# Redesigning a minibinder for a DUF86 protein

The target is a DUF86 domain-containing protein from Bacteria.

Target sequence: MKRLPLKSQSIIPRIDGITKDIEKLRTLAKVPQEEFYNAANDHYDVAKLRLREALEGVFNIGAHILSRIEGGRASEYREIARKLGEQGIVEKEFADKELSQMAGYRNRLTHFYAEITPNELYDILHNNLGDFETFLVAVKNIIEHPENFNLTIE

Starting binder sequence: SRSWLELMFIGLFREMVKKPGFTEEKFKKESIKLAIDAGLVPDEEAEKEAEDFLKKYTIEDLKKII

The two are predicted to dock like this:
Amino acid sequence: MKRLPLKSQSIIPRIDGITKDIEKLRTLAKVPQEEFYNAANDHYDVAKLRLREALEGVFNIGAHILSRIEGGRASEYREIARKLGEQGIVEKEFADKELSQMAGYRNRLTHFYAEITPNELYDILHNNLGDFETFLVAVKNIIEHPENFNLTIE
Amino acid sequence: SRSWLELMFIGLFREMVKKPGFTEEKFKKESIKLAIDAGLVPDEEAEKEAEDFLKKYTIEDLKKII
């Protein structure tokens, strides 16, 4: 069964971008809660932007990988999460829970009627950034050992 | 540790509990609606997820968390 090559140019820059977003988010997580909530500074706005960028980066990488697999193509984020698990690109349990919820959280960040509050965002920064690292480890493993996934890299 | 969905529910609780007329039933209803609108879980699973959350955390538990 022949799969299309992964394009490193579509993956490596996105890994770097997500990594930089996470680094900034971890810095913001160290800001005291009172300062993070203070509307006089930009911490909340920066955190919201960086989190959205990181989430989009995850699913853009996922969509690219799936595009190289016969029948894999997906554009809706929760479908991308599901198919990444089905194809063994990430652990199925992670795909079905954490990654699937990350897909919905991208929408949460732009929800018109129930805008994310500073306290909810601050809690995400302290509890869930490791899920990005779990995803990136899985992607790096594929890049380093594509033969284990019946993939090639160009 | 707490999932993305659980943190969203806690955030909603924090905002709703401040308002007069708060009830557990109103919180459950709004939790279901938010889970569906944001798309964190399939629509048909949202009620069960909200129920499971309230089995895991009583209203008193949530007040201690926030």
């Amino acid at each position: 069964m022949k799969r299309l090559p992964l394009k490193s140019q579509s993956i490596i820059p996105r890994i770097d971008g997500i990594t930089k977003d996470i680094e900034k988010l971890r810095t913001l997580a160290k800001v005291p809660q009172e300062e993070f909530y203070n509307a006089a500074n930009d911490h909340y706005d920066v955190a919201k932007l960086r989190l959205r960028e990181a989430l989009e980066g995850v699913f853009n990488i996922g969509a690219h990988i799936l595009s190289r697999i016969e029948g894999g193509r997906a554009s809706e984020y929760r479908e991308i999460a599901r198919k990444l698990g089905e194809q063994g690109i990430v652990e199925k349990e992670f795909a079905d829970k954490e990654l699937s919820q990350m897909a919905g959280y991208r929408n949460r960040l732009t929800h018109f009627y129930a805008e994310i509050t500073p306290n909810e965002l601050y809690d995400i920064l302290h509890n869930n950034l490791g899920d990005f690292e779990t995803f990136l480890v899985a992607v790096k493993n594929i890049i380093e050992h594509p033969e284990n996934f019946n993939l090639t890299i160009e | 540790s707490r999932s993305w969905l659980e943190l969203m529910f806690i955030g909603l609780f924090r905002e709703m509990v401040k308002k007069p007329g708060f009830t557990e039933e109103k919180f459950k209803k709004e939790s279901i609606k938010l889970a569906i609108d944001a798309g964190l879980v399939p629509d048909e699973e949202a009620e069960k997820e909200a129920e499971d959350f309230l089995k895991k955390y009583t209203i008193e538990d949530l007040k201690k968390i926030i």

Every structure and outcome below is computed, not measured: the binding effects are plausible, but they are predictions only.

## The first loop and the start of the second

What happens when the small polar serine in the binder's N-terminal loop becomes an acid, S3E? The modelled interface deteriorates badly, and S3 stays. In the best design so far, here still the starting one, S3 sits lightly against the target's K97, Q101 and N128. With E3, the model no longer places the binder with any confidence, so there are no new contacts to read. A negative charge near K97 might have looked attractive, and the contacts do not say why it fails to help. The larger, charged side chain may simply suit this spot less well than a small one.

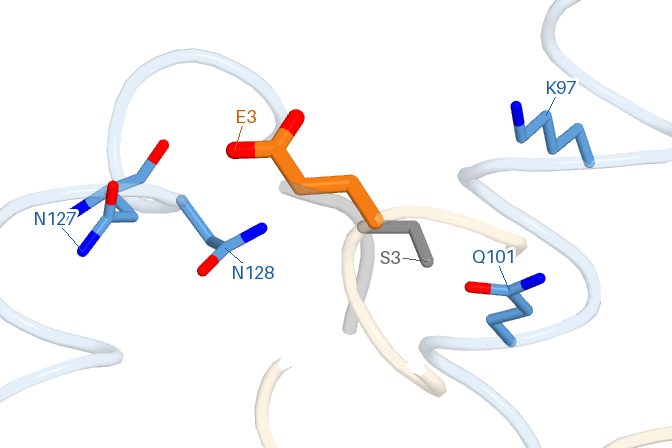
Close-up of S3E, the variant laid onto the earlier design's pose, with the old side chain in gray, the new one in orange and the target's K97, Q101, N127 and N128 in blue. Dashes in these pictures mark polar contacts in a single prediction; the text follows the consensus of the predictions, so the two can differ.

What if two neighbors change together where helix 2 ends and a loop begins, A38P and G39R? The pair comes out behind in the prediction, and neither substitution is carried forward. Before the change, the backbone of A38 hydrogen-bonds to the target's N107 while its side chain rests on R108, and the backbone of G39 hydrogen-bonds to R78. Afterward, no reliable placement remains for either residue. Proline restricts the backbone, and a new arginine would bring positive charge close to the target's R78, so either could plausibly disturb this corner. Because they arrive together, the trial cannot say which matters more.

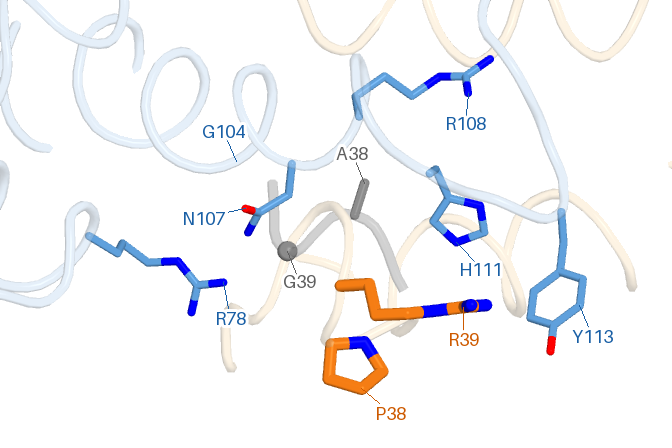
Close-up of A38P and G39R, the variant laid onto the earlier design's pose, with the target's R78, G104, N107, R108, H111 and Y113.

## Helix 1 by D123, helix 2 by N107

On helix 1, can an aromatic residue with a hydroxyl group replace a greasy one, as in L7Y? By the model, binding is about as likely as before, so L7 stays in the best design so far. L7 lies against the target's D123, I124 and N127. Y7 reaches more residues, touching Y105, E120, D123, I124 and N128, and hydrogen-bonds to D123 and N128. The pose shifts, however: R14 loses its salt bridge with D123 and its contact with N119, and E15 leaves T117, while R2 picks up a salt bridge with D123. The likely reading is that these gains and losses roughly cancel.

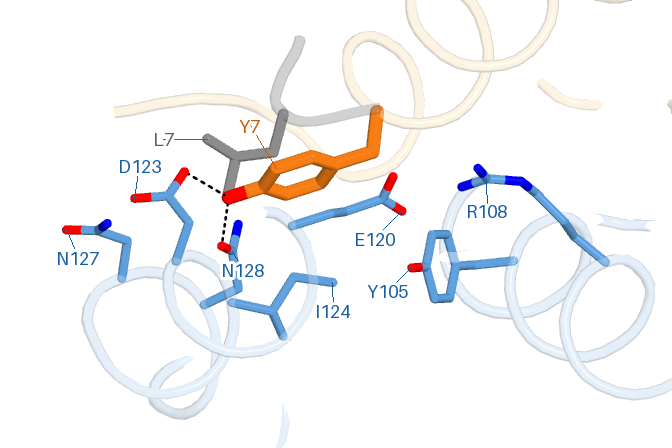
Close-up of L7Y with the target's Y105, R108, E120, D123, I124, N127 and N128.

Back at the end of helix 2, what does a slightly larger greasy side chain do, A38V? The modelled interface improves, and V38 joins the best design so far. The backbone hydrogen bond to the target's N107 is kept. The side chain, which met only R108 as alanine, now also touches N107 and H111. Valine is only a little bigger than alanine, so it probably fills space here without disturbing the backbone.

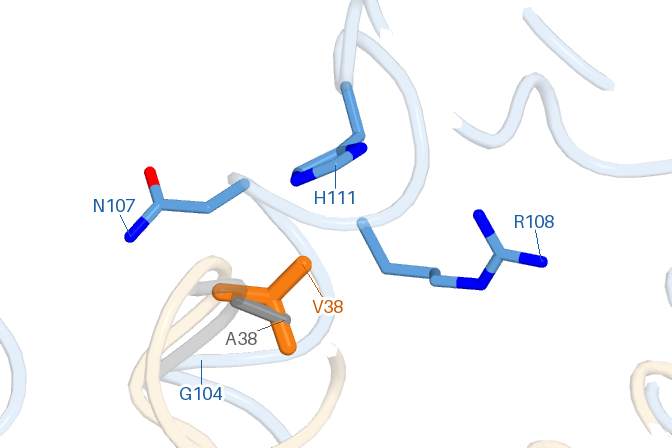
Close-up of A38V with the target's G104, N107, R108 and H111.

Does tyrosine at position 7 fare differently with a polar partner next to it on helix 1, L7Y with M8N? The prediction shows no real change, and the best design so far keeps L7 and M8. Y7 again spreads over Y105, E120, D123, I124 and N128, with a hydrogen bond to N128 and one from its backbone to R108. M8 had rested on the target's R108 and E120; N8 gives up E120 but hydrogen-bonds to R108. Elsewhere, the backbones of W4 and L5 lose their hydrogen bonds to Q101, and R2 gains a salt bridge with D123. New polar contacts seem to be paid for by lost ones, though the trial cannot separate the two substitutions.

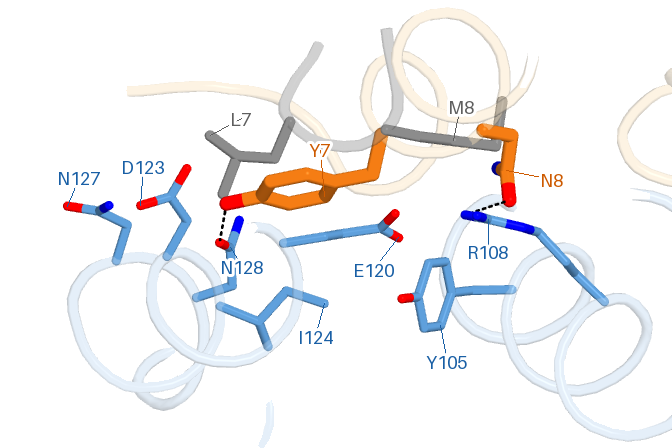
Close-up of L7Y and M8N with the target's Y105, R108, E120, D123, I124, N127 and N128.

## The edges around R108 and T117

Helix 2 also carries L34, which makes only slight contact with the target's R108, H111 and A114. Would a flat aromatic ring do more there, L34F? It is expected to reduce affinity, and L34 remains. Yet F34 sits more firmly against R108 and A114 than leucine did. The contacts alone would suggest a gain, so they do not explain the result. One possibility is that the bulkier ring fits this edge at some cost that a contact list does not show.

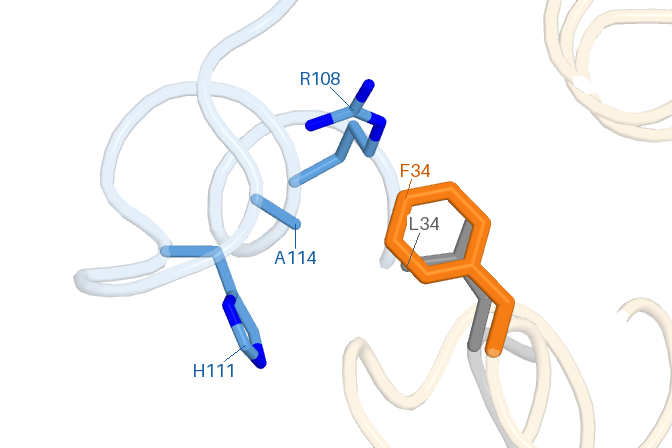
Close-up of L34F with the target's R108, H111 and A114.

Farther along helix 1, what follows from trading a charged residue for a long greasy one, E15M? The variant is much less likely to bind, by the model, and E15 is retained. E15 touches the target's T117, a polar loop residue. With M15 the predicted placement is no longer trustworthy, so no replacement contact can be described. A greasy side chain may be a poor match for polar surroundings, but that is a tentative reading.

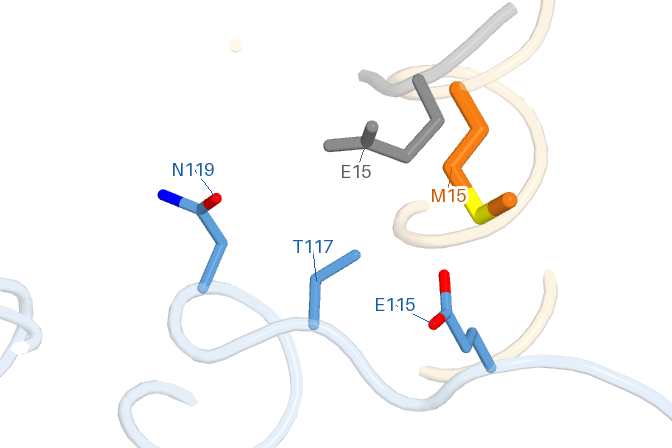
Close-up of E15M with the target's E115, T117 and N119.

Suppose position 34 takes an acid while the loop after helix 2 gets a differently branched greasy residue: L34E with L40I. The pair comes out level with the best design so far in the prediction, which therefore stands unchanged. E34 forms a salt bridge with the target's R108, as opposite charges should allow. I40 touches Q101 and G104, where L40 touched G104 and Y105. L5 also gains contact with Q101, and V38 with G104. Despite these additions no net benefit appears, and the pairing could hide a gain from one substitution and a loss from the other.

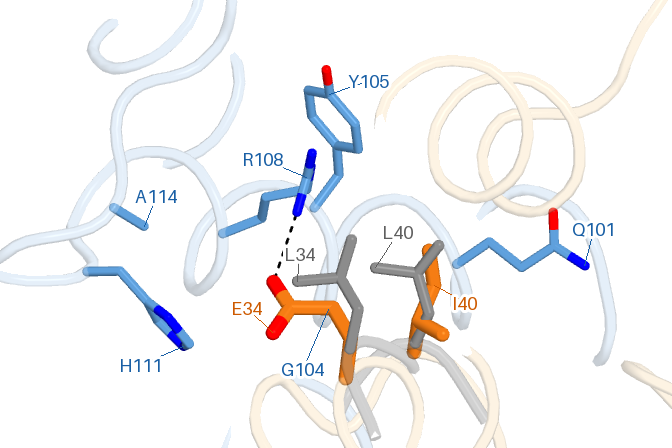
Close-up of L34E and L40I with the target's Q101, G104, Y105, R108, H111 and A114.

Can the same stretch turn polar, V38N with L40H? The modelled interface deteriorates severely, so V38 and L40 stay. V38 had its backbone hydrogen bond to the target's N107 and side-chain contact with N107, R108 and H111, while L40 lay on G104 and Y105. The model finds no dependable position for N38 or H40. Losing two greasy side chains at once may weaken the fit here, but the share owed to each is unknown.

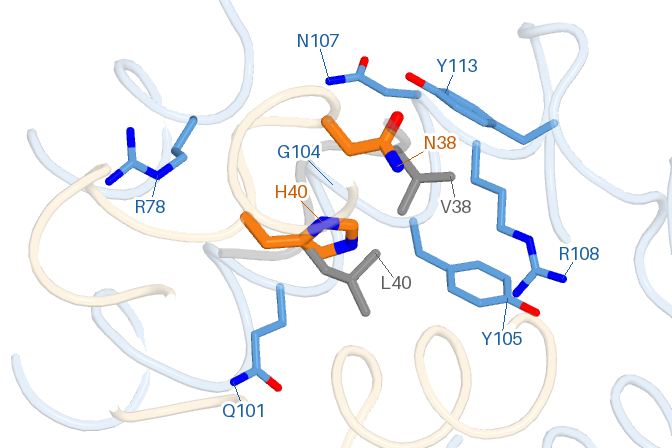
Close-up of V38N and L40H with the target's R78, Q101, G104, Y105, N107, R108 and Y113.

## The loop at position 40

What does a large aromatic residue do at this loop position when it changes alone, L40Y? It comes out behind in the prediction, and L40 holds its place. Y40 reaches the target's R78, A103 and G104, giving up Y105. Helix 1 is affected too: R14 loses its salt bridge with D123, L7 its contact with N127 and E15 its contact with T117. R2 gains a salt bridge with D123, and M8 now touches G104 and Y105. The big ring probably needs room that is found only by moving the rest of the binder.

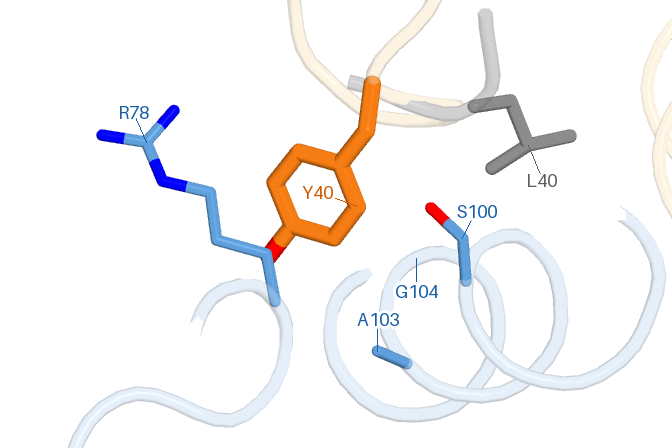
Close-up of L40Y, the old binder laid onto the new pose, with the target's R78, S100, A103 and G104.

And if the side chain there shrinks instead, L40A? This substitution is expected to enhance affinity, and A40 enters the best design so far. The contacts with the target's G104 and Y105 go, but the backbone of residue 40 now hydrogen-bonds to S100, and the residue touches Q101. S3 gains a hydrogen bond to Q101, L5 a contact with Q101, and M8 one with Y105. A smaller side chain plausibly lets the loop sit closer to the target.

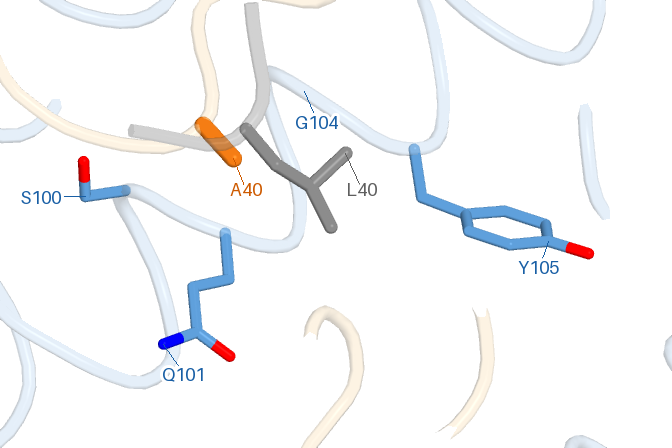
Close-up of L40A with the target's S100, Q101, G104 and Y105.

## Along helix 1, from end to end

How does the model treat added charge at two separate places, L7K on helix 1 and P42D in the loop after helix 2? The double variant falls far behind in the prediction, and both original residues stay. On paper it looks appealing: K7 forms a salt bridge with the target's D123 and a hydrogen bond to N128, while still touching I124. D42 forms a salt bridge with R78, which P42 only grazed. The contacts do not account for the drop. They do show that a pair of matched charges is no guarantee of a better prediction.

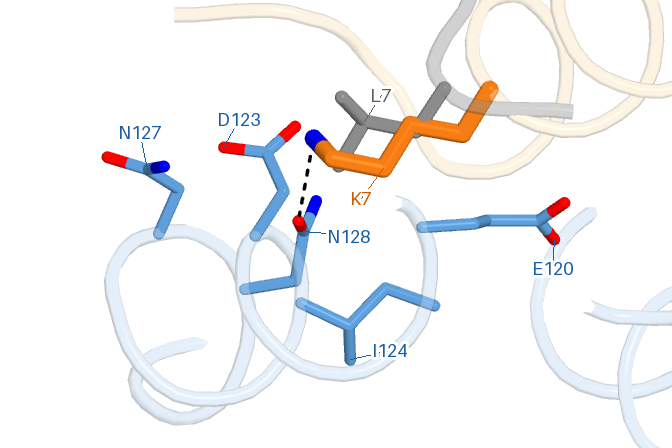
Close-up of L7K with the target's E120, D123, I124, N127 and N128.

What about a positive charge at the very start of the chain plus a methyl group on helix 1, S1K with G11A? Together they come out ahead in the prediction, and both are carried forward. S1 only brushed the target's N127; K1 forms a salt bridge with D131. G11 was barely in contact with E120, and A11 rests on it properly. The backbone of R2 also gains a hydrogen bond to N127. Opposite charges at one site and a small increase in size at the other are both reasonable explanations, but the credit cannot be divided.

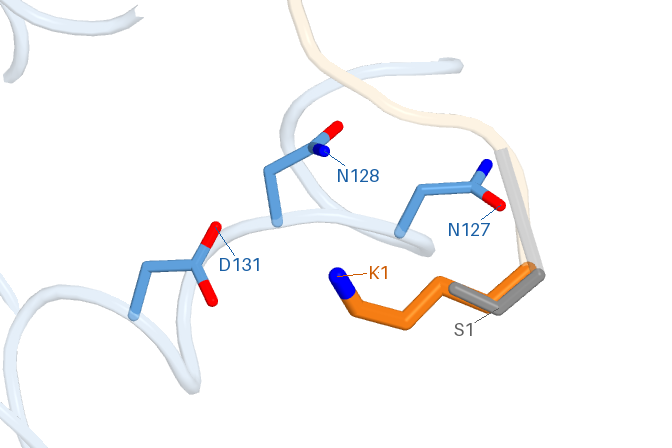
Close-up of S1K with the target's N127, N128 and D131.

Is there space for an aromatic ring at position 8 of helix 1, M8Y? Binding becomes much less likely, by the model, so M8 stays. Methionine touches the target's Y105 and R108 here, and with tyrosine the predicted pose becomes unreliable. Methionine is slimmer and more flexible than tyrosine, so a rigid ring may be hard to fit between its neighbors.

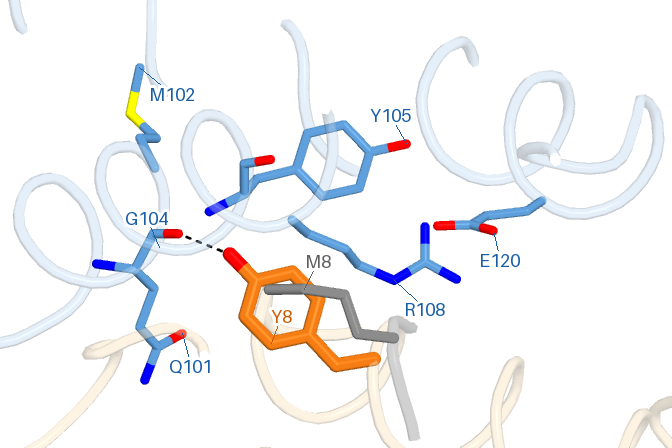
Close-up of M8Y with the target's Q101, M102, G104, Y105, R108 and E120.

What if position 7 stays greasy but gets shorter, L7V? The modelled interface improves, and V7 becomes part of the best design so far. The side chain keeps the target's D123 and I124 and lets go of N127. R2 makes up for that, gaining contact with N127 and a salt bridge with D123. The smaller valine may leave room for R2 to settle there.

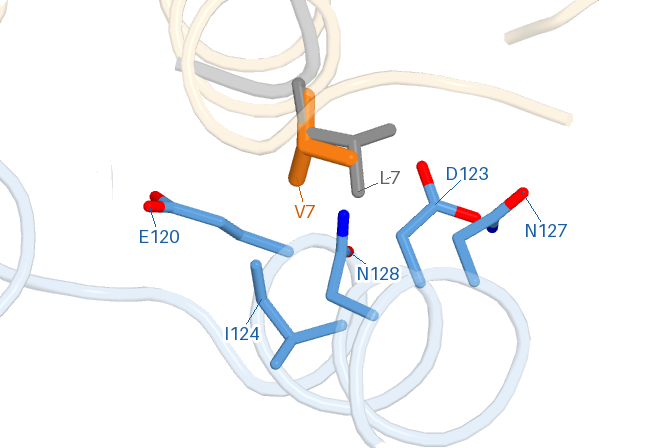
Close-up of L7V with the target's E120, D123, I124, N127 and N128.

Since alanine now sits at position 11, would a much longer side chain do more, A11M? It is expected to reduce affinity greatly, and A11 remains. M11 still touches the target's E120, just as A11 does, so that contact gains nothing new. Meanwhile R2 loses both its backbone hydrogen bond to N127 and its contact there, and V7 loses D123. M8 picks up G104. The longer side chain probably pushes the helix away from contacts that matter.

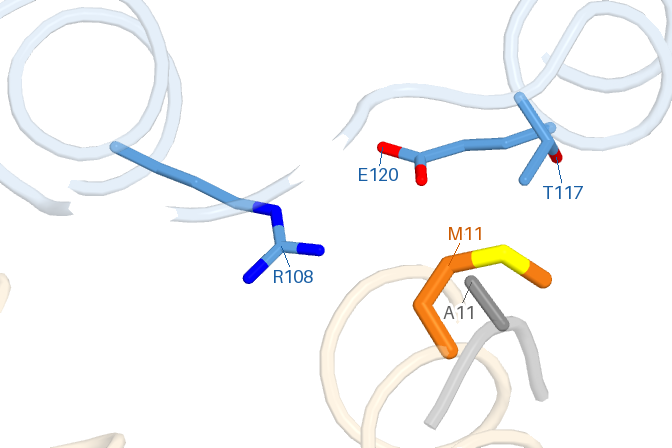
Close-up of A11M with the target's R108, T117 and E120.

## The finished complex

The overall best is the design carrying S1K, L7V, G11A, A38V and L40A, and the model ranks it far ahead of the starting binder.

Final binder sequence: KRSWLEVMFIALFREMVKKPGFTEEKFKKESIKLAIDVGAVPDEEAEKEAEDFLKKYTIEDLKKII

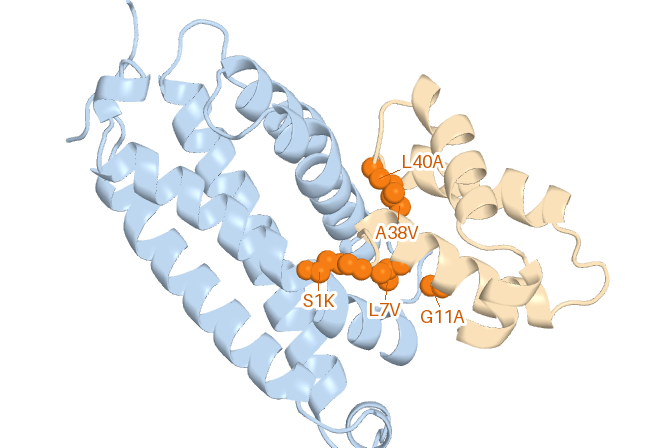
The whole final complex, with the target in pale blue, the binder in pale orange and the side chains that differ from the start as orange spheres.

## What this target wants from a binder

The predictions favor a greasy, closely fitted core with polar contacts around it. W4 is the broadest contact in the final model, touching L51, L55, Q101, M102, Y105, I124, N128 and F132 of the target and hydrogen-bonding to D131. It was never varied, so its importance is inferred from those contacts alone.

Size needs care at each position. Position 7 favors a compact greasy residue: valine is predicted to beat leucine, tyrosine merely matches it, and lysine does badly, though only alongside P42D. Position 38 favors valine over alanine, with its backbone bonded to N107; proline and asparagine there appear only in losing pairs. Position 40 favors alanine over leucine, and tyrosine is worse. Position 11 tolerates alanine, which arrived with S1K, but not methionine. Position 8 favors methionine over tyrosine, while asparagine was neutral in its one pairing.

Around this core, R2 is modelled in a salt bridge with D123, and S3 works best left small and uncharged. K1 arrived in a winning pair, but its salt bridge with D131 is absent from the final model's contacts, so its value is uncertain. E15 is better kept than replaced by methionine, and L34 better kept than replaced by phenylalanine.

What the predictions warn against is bulk at tight positions and charge added merely because a partner is nearby. Several losing variants made more contacts or new salt bridges, so a new contact is worth having only if the rest of the interface stays in place.